# Mutations in a minibinder against an Actinomycetes single-strand DNA-binding protein

The target is a single-strand DNA-binding protein from Actinomycetes.

Target sequence: MVVRARNQAAGMSRTATDPDPAPTSSSRNDVALRGVLAVPPELRELASGDTLLVLKLTVRRQPPTSRPARPREPRQDTLTCITYAKALITRSATWQPGDVLDVEGALRRRVWRSPTGAAVAHEVECHRVRKVRVPGARGVVGDAGPA

Starting binder sequence: DDYARNALTVLVYLMRKGDRRTAYGLVGENSRYYGSLEAARRAIFALPMSEENRRILERLFAQYREWKAAQ

Predicted structure:
Amino acid sequence: MVVRARNQAAGMSRTATDPDPAPTSSSRNDVALRGVLAVPPELRELASGDTLLVLKLTVRRQPPTSRPARPREPRQDTLTCITYAKALITRSATWQPGDVLDVEGALRRRVWRSPTGAAVAHEVECHRVRKVRVPGARGVVGDAGPA
Amino acid sequence: DDYARNALTVLVYLMRKGDRRTAYGLVGENSRYYGSLEAARRAIFALPMSEENRRILERLFAQYREWKAAQ
């Protein structure tokens, strides 16, 4: 069944129980992270002339709750967050390794050519980044789980 | 000095975008962090940078000093 939403009474139309068979607005790509800045923020100048902010954010994994942990399972992930937003680039001047950051954005797949062929990375494109004051947070930088 | 390195790269970016007002805000923040405008300048200019970036930042700091004195 295909249900076409009418944009007349925004915010009133649908609930979780309604079928939504595939309008273009049904996509969701929301990423929320809290982690420790692993290295200083990096500005990269792209061939297009755009400037990209790159953040390496180390996020601890929660122990699995529905399965045993695997041997040598990583305890954390260092994830790449990116943005072109001037406001975030400007604020990054005050961020240091060891700072705890809250990040909101979307998961992006980036494909490029490398000397060994096509390469792929998944990165979080951020639209919101906030420095968090957390007691003891500076002790988290470099705390890598078993790998 | 990571704080000065971050400031260097962001200030160059802002000046190349033509956003001098935001660059002034960041110079002010760095001046408070280091205790004075001259201390912030010394920290940033101690870092290696291209001749072009040095000219950009020298112009910025001179303009900021004049602007601040007129406040």
């Amino acid at each position: 069944m295909v249900v076409r939403a009418r944009n007349q009474a925004a915010g009133m139309s649908r609930t979780a129980t309604d079928p939504d068979p595939a309008p273009t607005s049904s996509s969701r790509n929301d990423v929320a992270l809290r982690g420790v800045l692993a290295v200083p923020p990096e500005l990269r100048e792209l061939a297009s002339g755009d400037t990209l902010l790159v953040l390496k954010l180390t996020v601890r994994r929660q122990p699995p709750t529905s399965r045993p942990a695997r041997p040598r399972e990583p305890r954390q992930d260092t994830l790449t967050c990116i943005t072109y937003a001037k406001a975030l680039i400007t604020r990054s001047a005050t961020w240091q390794p060891g700072d705890v950051l809250d990040v909101e954005g979307a998961l992006r797949r980036r494909v490029w050519r490398s000397p060994t062929g096509a390469a792929v990375a998944h990165e979080v494109e951020c639209h919101r980044v906030r420095k968090v004051r957390v007691p003891g947070a500076r002790g988290v930088v470099g705390d890598a789980g078993p790998a | 000095d990571d704080y000065a390195r971050n400031a260097l790269t962001v200030l160059v970016y802002l000046m190349r975008k033509g956003d001098r007002r935001t660059a002034y805000g960041l110079v002010g923040e760095n001046s408070r962090y280091y205790g004075s405008l001259e201390a912030a300048r010394r920290a940033i200019f101690a870092l290696p940078m291209s001749e072009e970036n040095r000219r950009i930042l020298e112009r910025l700091f001179a303009q900021y000093r004049e602007w601040k004195a007129a406040q």

Nothing here comes from a binding experiment; every structure and outcome is predicted.

## Helices 1 and 2 around the target's Ala93

Round 1 introduces N6G in helix 1 of the binder, where Asn6 rests against the target's Ala93 and hydrogen-bonds to the backbone of its Trp95. Predicted binding is greatly reduced. The variant cannot be placed reliably on the target, probably because glycine both removes the hydrogen-bonding side chain and loosens the helix. The starting design remains the parent sequence.

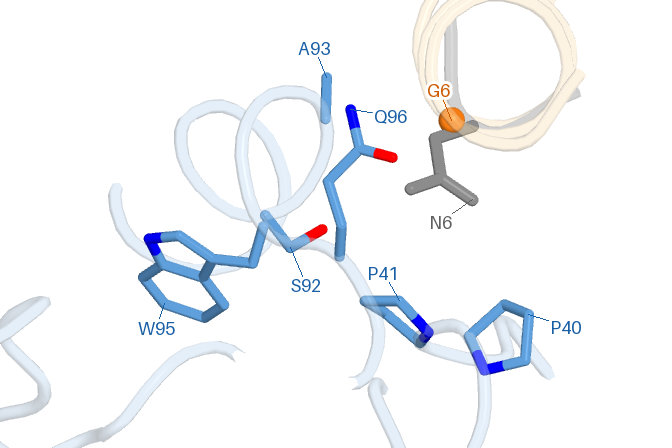
N6G is shown near the target's Ala93, Trp95 and Gln96, with the old side chain in gray, the new residue in orange and target residues in blue. Throughout, dashed lines are the polar contacts of just the one model drawn; some don't hold up in repeat predictions, and the text doesn't count them.

Round 2 tests L26W in helix 2, at a leucine that also lies against the target's Ala93. The mutation is predicted to be severely damaging and is dropped. No dependable binding arrangement emerges, which suggests that the indole ring needs more room than this site offers.

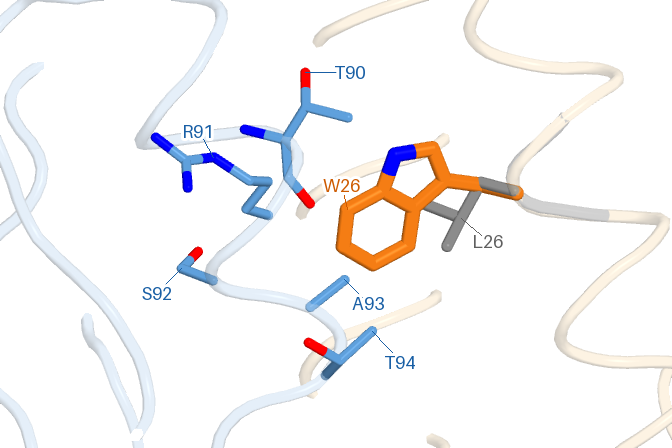
L26W is overlaid on the parent's pose beside the target's Thr90, Ala93 and Thr94.

In round 3, A7G removes a helix 1 methyl group that only grazes the target's Ala93. Predicted binding is essentially unchanged, and the parent sequence stays. Gly7 has no persistent contact with the target, so the methyl appears to contribute little.

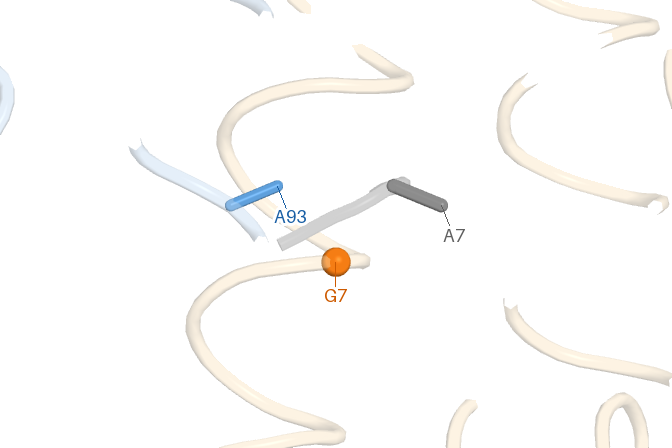
A7G is shown with the target's Ala93.

## Helix 1 and the adjoining loop

Round 4 makes T9V, at a helix 1 threonine that sits against Leu43 in a target strand. The variant comes out far behind in the prediction and is discarded. It has no reliable bound position. Valine resembles threonine in shape and might be expected to suit a leucine neighbor, so the contacts do not explain the loss.

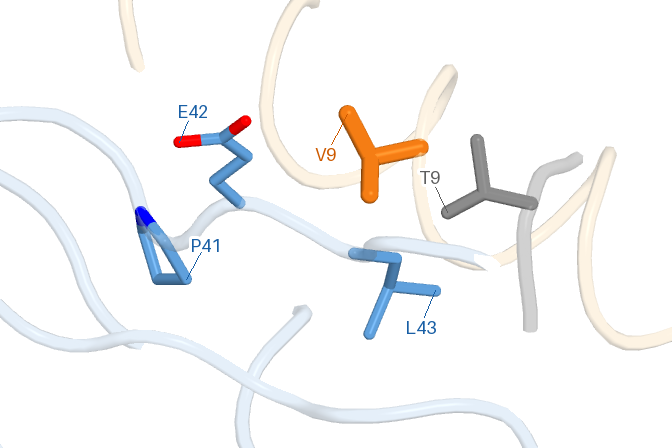
T9V is shown beside the target's Pro41, Glu42 and Leu43.

The mutation in round 5 is L14N, replacing a helix 1 leucine that leans on the target's Lys86. It is predicted to destabilize the complex strongly, so Leu14 stays. The binder's placement becomes uncertain. A lysine has a long hydrocarbon stem beneath its charge, and a polar amide probably covers that stem less well than leucine does.

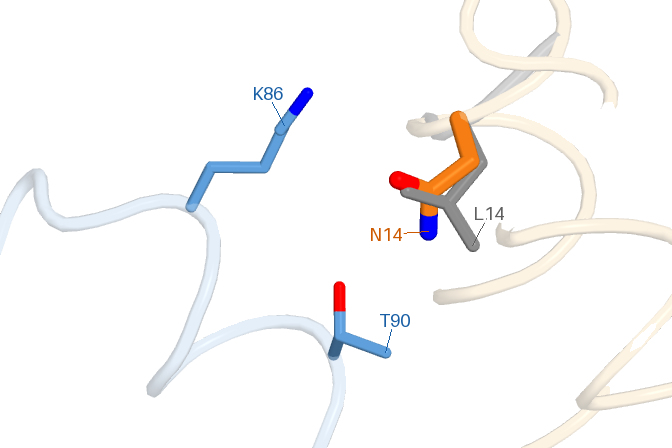
L14N is superimposed on the parent's pose near the target's Lys86 and Thr90.

Round 6 applies R16A to a helix 1 arginine that just reaches the target's Glu45. Predicted binding is sharply reduced, and the mutation is not kept. No well-defined complex is obtained. Opposite charges attract without tight packing, so Arg16 may matter more than its light contact implies.

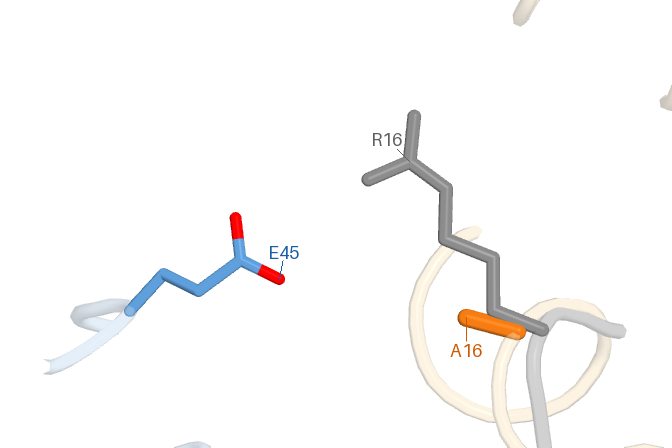
R16A is overlaid on the parent's pose with the target's Glu45.

Round 7 returns, with N6R, to the asparagine that meets the target's Ala93 and the Trp95 backbone. The variant comes out behind in the prediction, and Asn6 is retained. Arg6 lies against the target's Pro41, Ala93, Trp95 and Gln96 and hydrogen-bonds to the backbones of Ala93 and Trp95. These wider contacts do not account for the result. One possibility is that a long, flexible arginine costs more to hold in place than a compact asparagine.

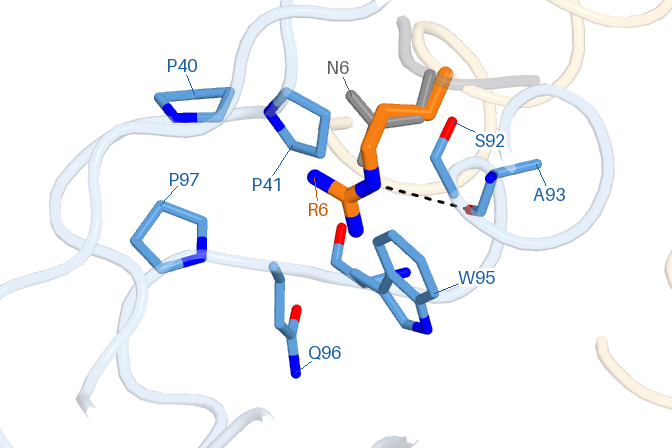
N6R is shown among the target's Pro41, Ala93, Trp95 and Gln96.

In round 8, D19N alters the loop after helix 1, where Asp19 forms a salt bridge with the target's Lys86. This is predicted to be highly damaging and is set aside. The variant finds no trustworthy position on the target. Because asparagine keeps nearly the same shape, the lost negative charge is the likely cause.

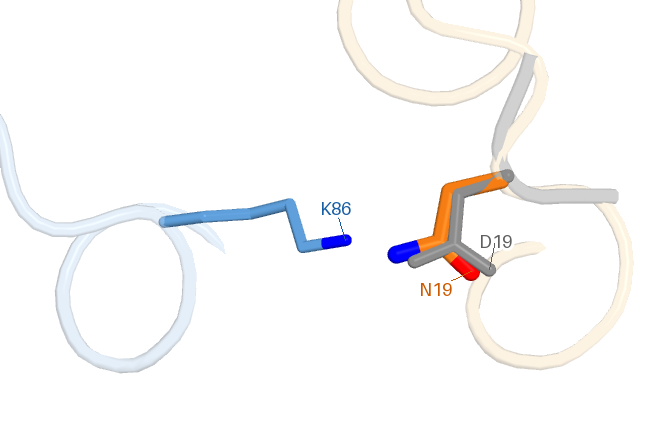
D19N is placed on the parent's pose next to the target's Lys86.

Round 9 tests V10N in the middle of helix 1, where the valine nestles against the target's Thr90 and Ala93. Predicted binding is greatly reduced, leaving the parent sequence as it was. The bound arrangement is uncertain. An amide here would probably have to shed water without finding good hydrogen-bond partners in return.

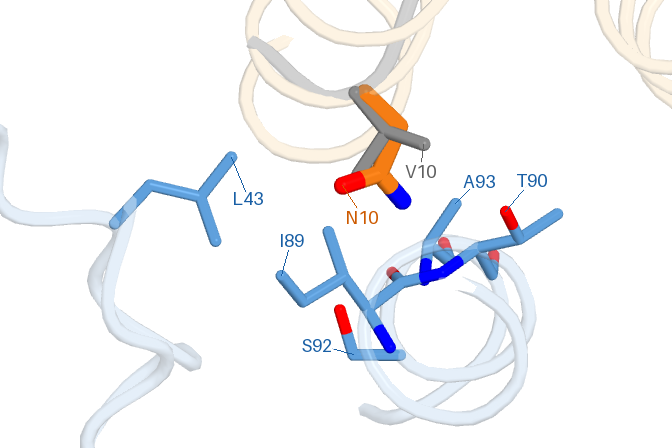
V10N is overlaid on the parent's pose near the target's Ile89, Thr90 and Ala93.

Round 10 makes D19W, again at the loop aspartate paired with the target's Lys86. The variant falls far behind in the prediction and is not carried forward. It cannot be positioned with confidence. Tryptophan adds bulk, but the shared outcome with asparagine points to the missing salt bridge.

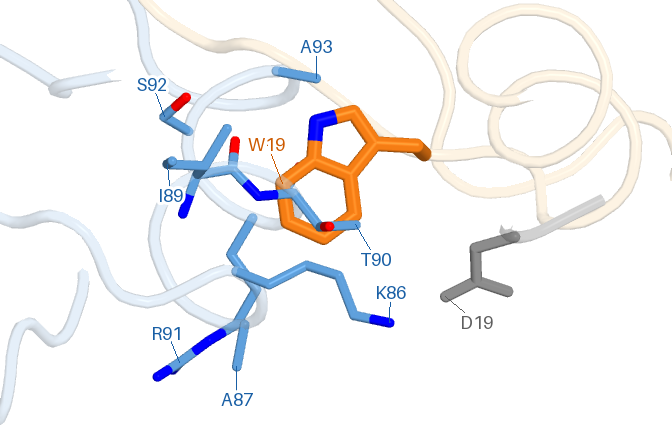
D19W is superimposed on the parent's pose alongside the target's Lys86, Ala87 and Thr90.

## The binder's N-terminal end and other sites on helices 1 and 2

Round 11 introduces Y3R near the start of helix 1, where the tyrosine lies against Gln96 in a target loop. Predicted binding is improved, and this variant becomes the parent sequence. Arg3 only brushes the target's Ala93 and Thr94, so its own contacts offer no clear explanation. Replacing the ring may let this end of the helix settle differently.

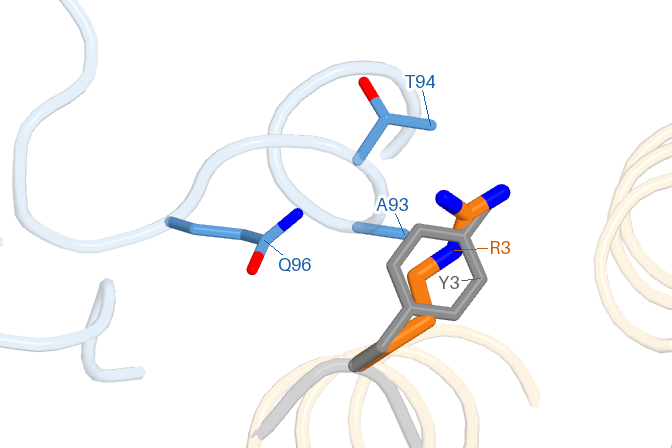
Y3R is shown with the target's Ala93, Thr94 and Gln96.

Round 12 combines D2F and T9A in helix 1. In the parent sequence, Asp2 touches the target's Pro40 and Thr9 its Leu43. The pair is predicted to be advantageous, and both mutations are carried forward. Phe2 contacts the target's Pro40 and Pro97, and Ala9 still meets Leu43, while the binder's Thr22 loses its contact with the target's Thr90. Aromatic rings stack well on prolines, and alanine favors a helix more than the β-branched threonine or valine. Either effect could contribute, but neither mutation is tested alone.

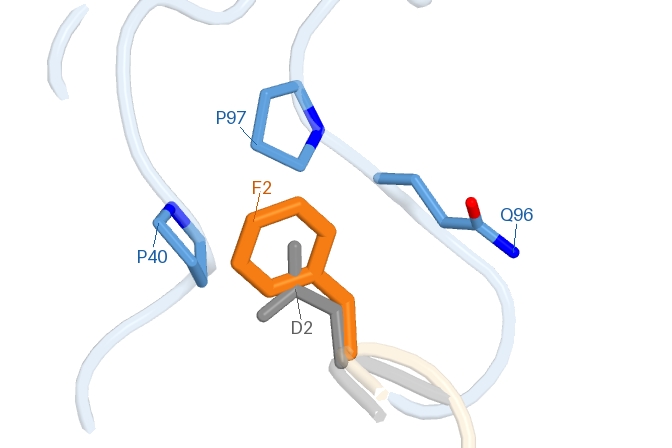
D2F is shown beside the target's Pro40, Gln96 and Pro97.

Round 13 pairs R5Y in helix 1 with E29I in helix 2. Arg5 skims the target's Pro40, and Glu29 its Thr94. Together the mutations are predicted to be tolerated, with no clear gain, and neither is adopted. Tyr5 makes no lasting contact, Ile29 still only skims Thr94, and the binder's Thr22 returns to the target's Thr90. Both mutated sites seem peripheral, although opposing effects could cancel.

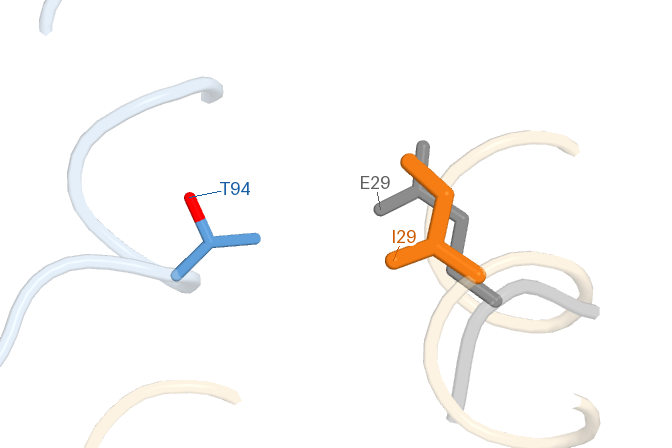
E29I is shown with the target's Thr94.

In round 14, R16L replaces an arginine that, in the current parent sequence, forms a salt bridge with the target's Glu45. The mutation is predicted to destabilize the complex and is rejected. Leu16 has no consistent contact with the target. Both alanine and leucine suit a helix, so their shared shortcoming is probably the lack of a long, positively charged side chain.

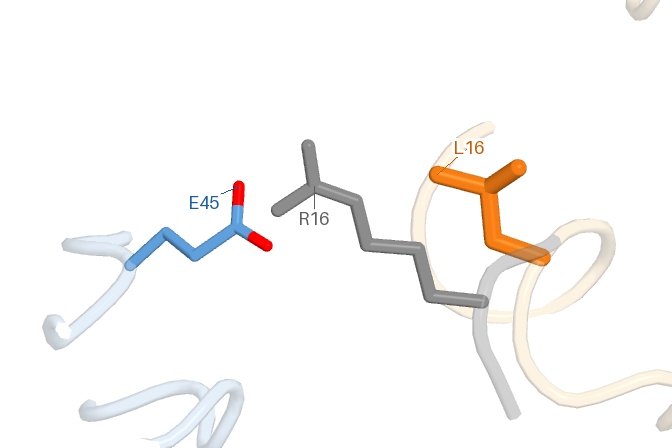
R16L is shown opposite the target's Glu45.

Round 15 brings R3N and R5Q together in helix 1. Arg3 lightly touches the target's Ala93 and Thr94, and Arg5 does the same at Pro40. Predicted binding is much reduced, and both arginines stay. Asn3 grazes the target's Ala93 and Gln96, while Gln5 holds no stable contact. Such small contact changes hardly explain the drop. Lost positive charge or asparagine's weak helix preference may be involved, and the effect cannot be assigned to either mutation.

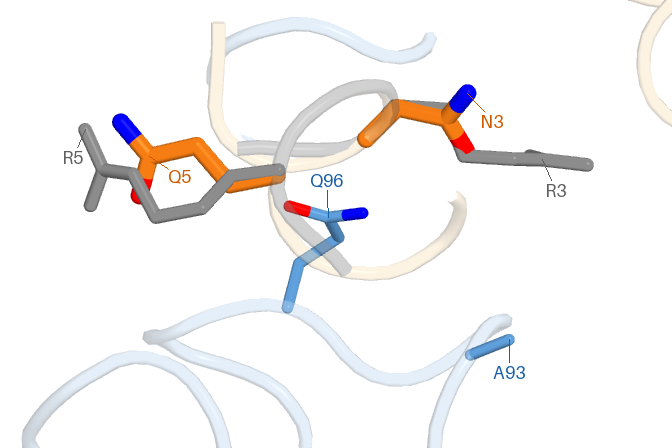
R3N and R5Q are shown near the target's Ala93 and Gln96, with the parent binder overlaid on the variant's pose.

Round 16 tests A7S, at a helix 1 alanine that has no regular target contact in this parent sequence. The variant comes out ahead in the prediction and becomes the new parent sequence. Ser7 just touches the target's Ala93. Elsewhere, the binder's Val10 gains a contact with the target's Ile89, and its Thr22 again meets Thr90. Since glycine made little difference here in the starting design, serine may act indirectly, its slightly larger side chain adjusting how the two helices sit on the target.

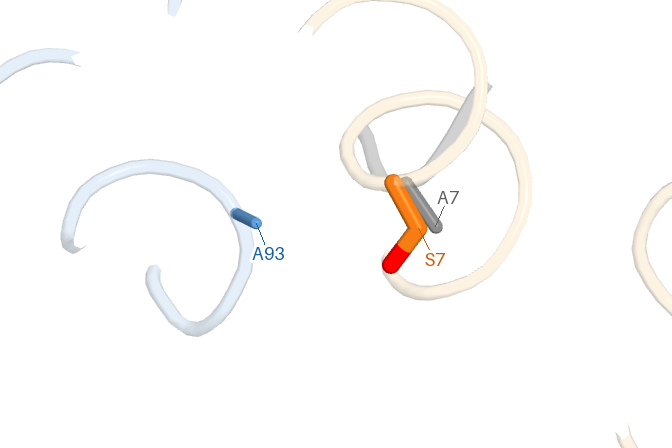
A7S is shown next to the target's Ala93.

## The target's Lys86 and the binder's periphery

Round 17 combines L14M and D19E. Both original residues engage the target's Lys86, Leu14 through packing and Asp19 through a salt bridge. The pair is predicted to be strongly damaging and is discarded. Glu19 keeps the salt bridge, but Met14 lies against the target's Thr90 instead, and the binder's Val10 parts from the target's Ile89. The longer side chains may shift the binder out of its close fit. Their separate effects are unknown, but conserving charge and hydrophobicity does not appear sufficient here.

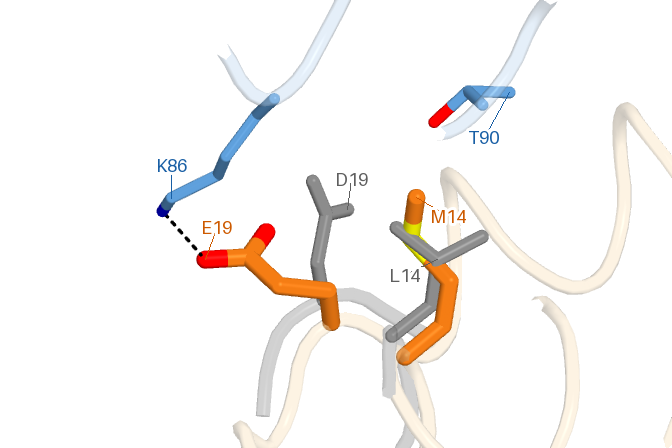
L14M and D19E are shown with the target's Lys86 and Thr90.

Round 18 makes K68R in helix 4, at a lysine with no sustained target contact. Predicted binding is about unchanged, and the parent sequence is kept. Arg68 likewise forms no steady contact, as seems reasonable for a like-charged exchange outside the interface.

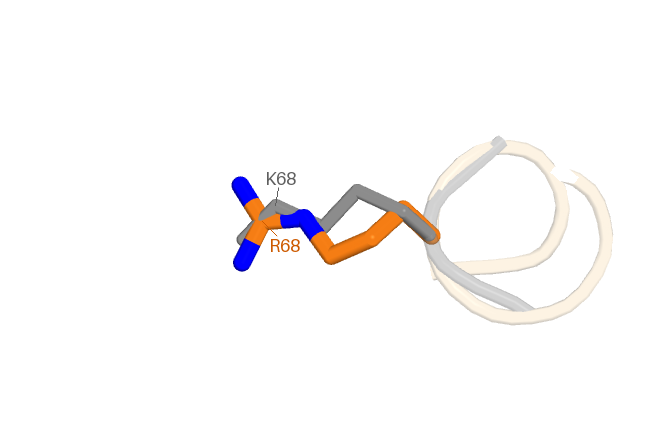
K68R is shown with no target residue near enough to be drawn.

## The interface as a whole

The best design is the variant from round 16, which carries D2F, Y3R, A7S and T9A. Its predicted binding is greatly improved over the starting design, and its interface is modelled with confidence.

Final binder sequence: DFRARNSLAVLVYLMRKGDRRTAYGLVGENSRYYGSLEAARRAIFALPMSEENRRILERLFAQYREWKAAQ

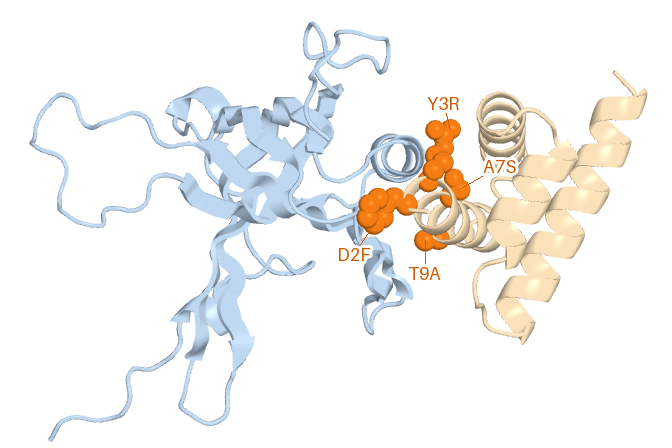
The whole final complex is shown with the target in pale blue, the binder in pale orange and the side chains that differ from the start as orange spheres.

The predictions favor a binder that lays one helix across the target's helical stretch from Lys86 to Thr94 and the neighboring strands. Its center is largely nonpolar: the binder's Val10 meets the target's Ile89, Thr90 and Ala93, and its Tyr13 meets Thr51, Lys86 and Ile89. From helix 2, Thr22 and Leu26 cover the target's Thr90 and Ala93, respectively. Tyr13 and Thr22 are never varied, so their importance is inferred from contacts alone.

Around this center, the predictions favor specific pairings. The target's Lys86 is best served by leucine at binder position 14 and aspartate at 19, the Trp95 backbone by asparagine at 6, and Glu45 by arginine at 16, although that last salt bridge does not appear in every model. The preferred N-terminal end has arginines at 3 and 5, against the target's Thr94 and Pro40, followed by a small serine at 7. Phenylalanine at 2, on the target's Pro40, Gln96 and Pro97, is favored in combination with alanine at 9, on its Leu43.

The predictions argue against neutral replacements at binder positions 16 and 19, polar asparagine at 10 or 14, glycine or arginine at 6, valine at 9 and bulky tryptophan at 26. They also disfavor exchanging the arginines at 3 and 5 together for amides, or lengthening both side chains that hold the target's Lys86.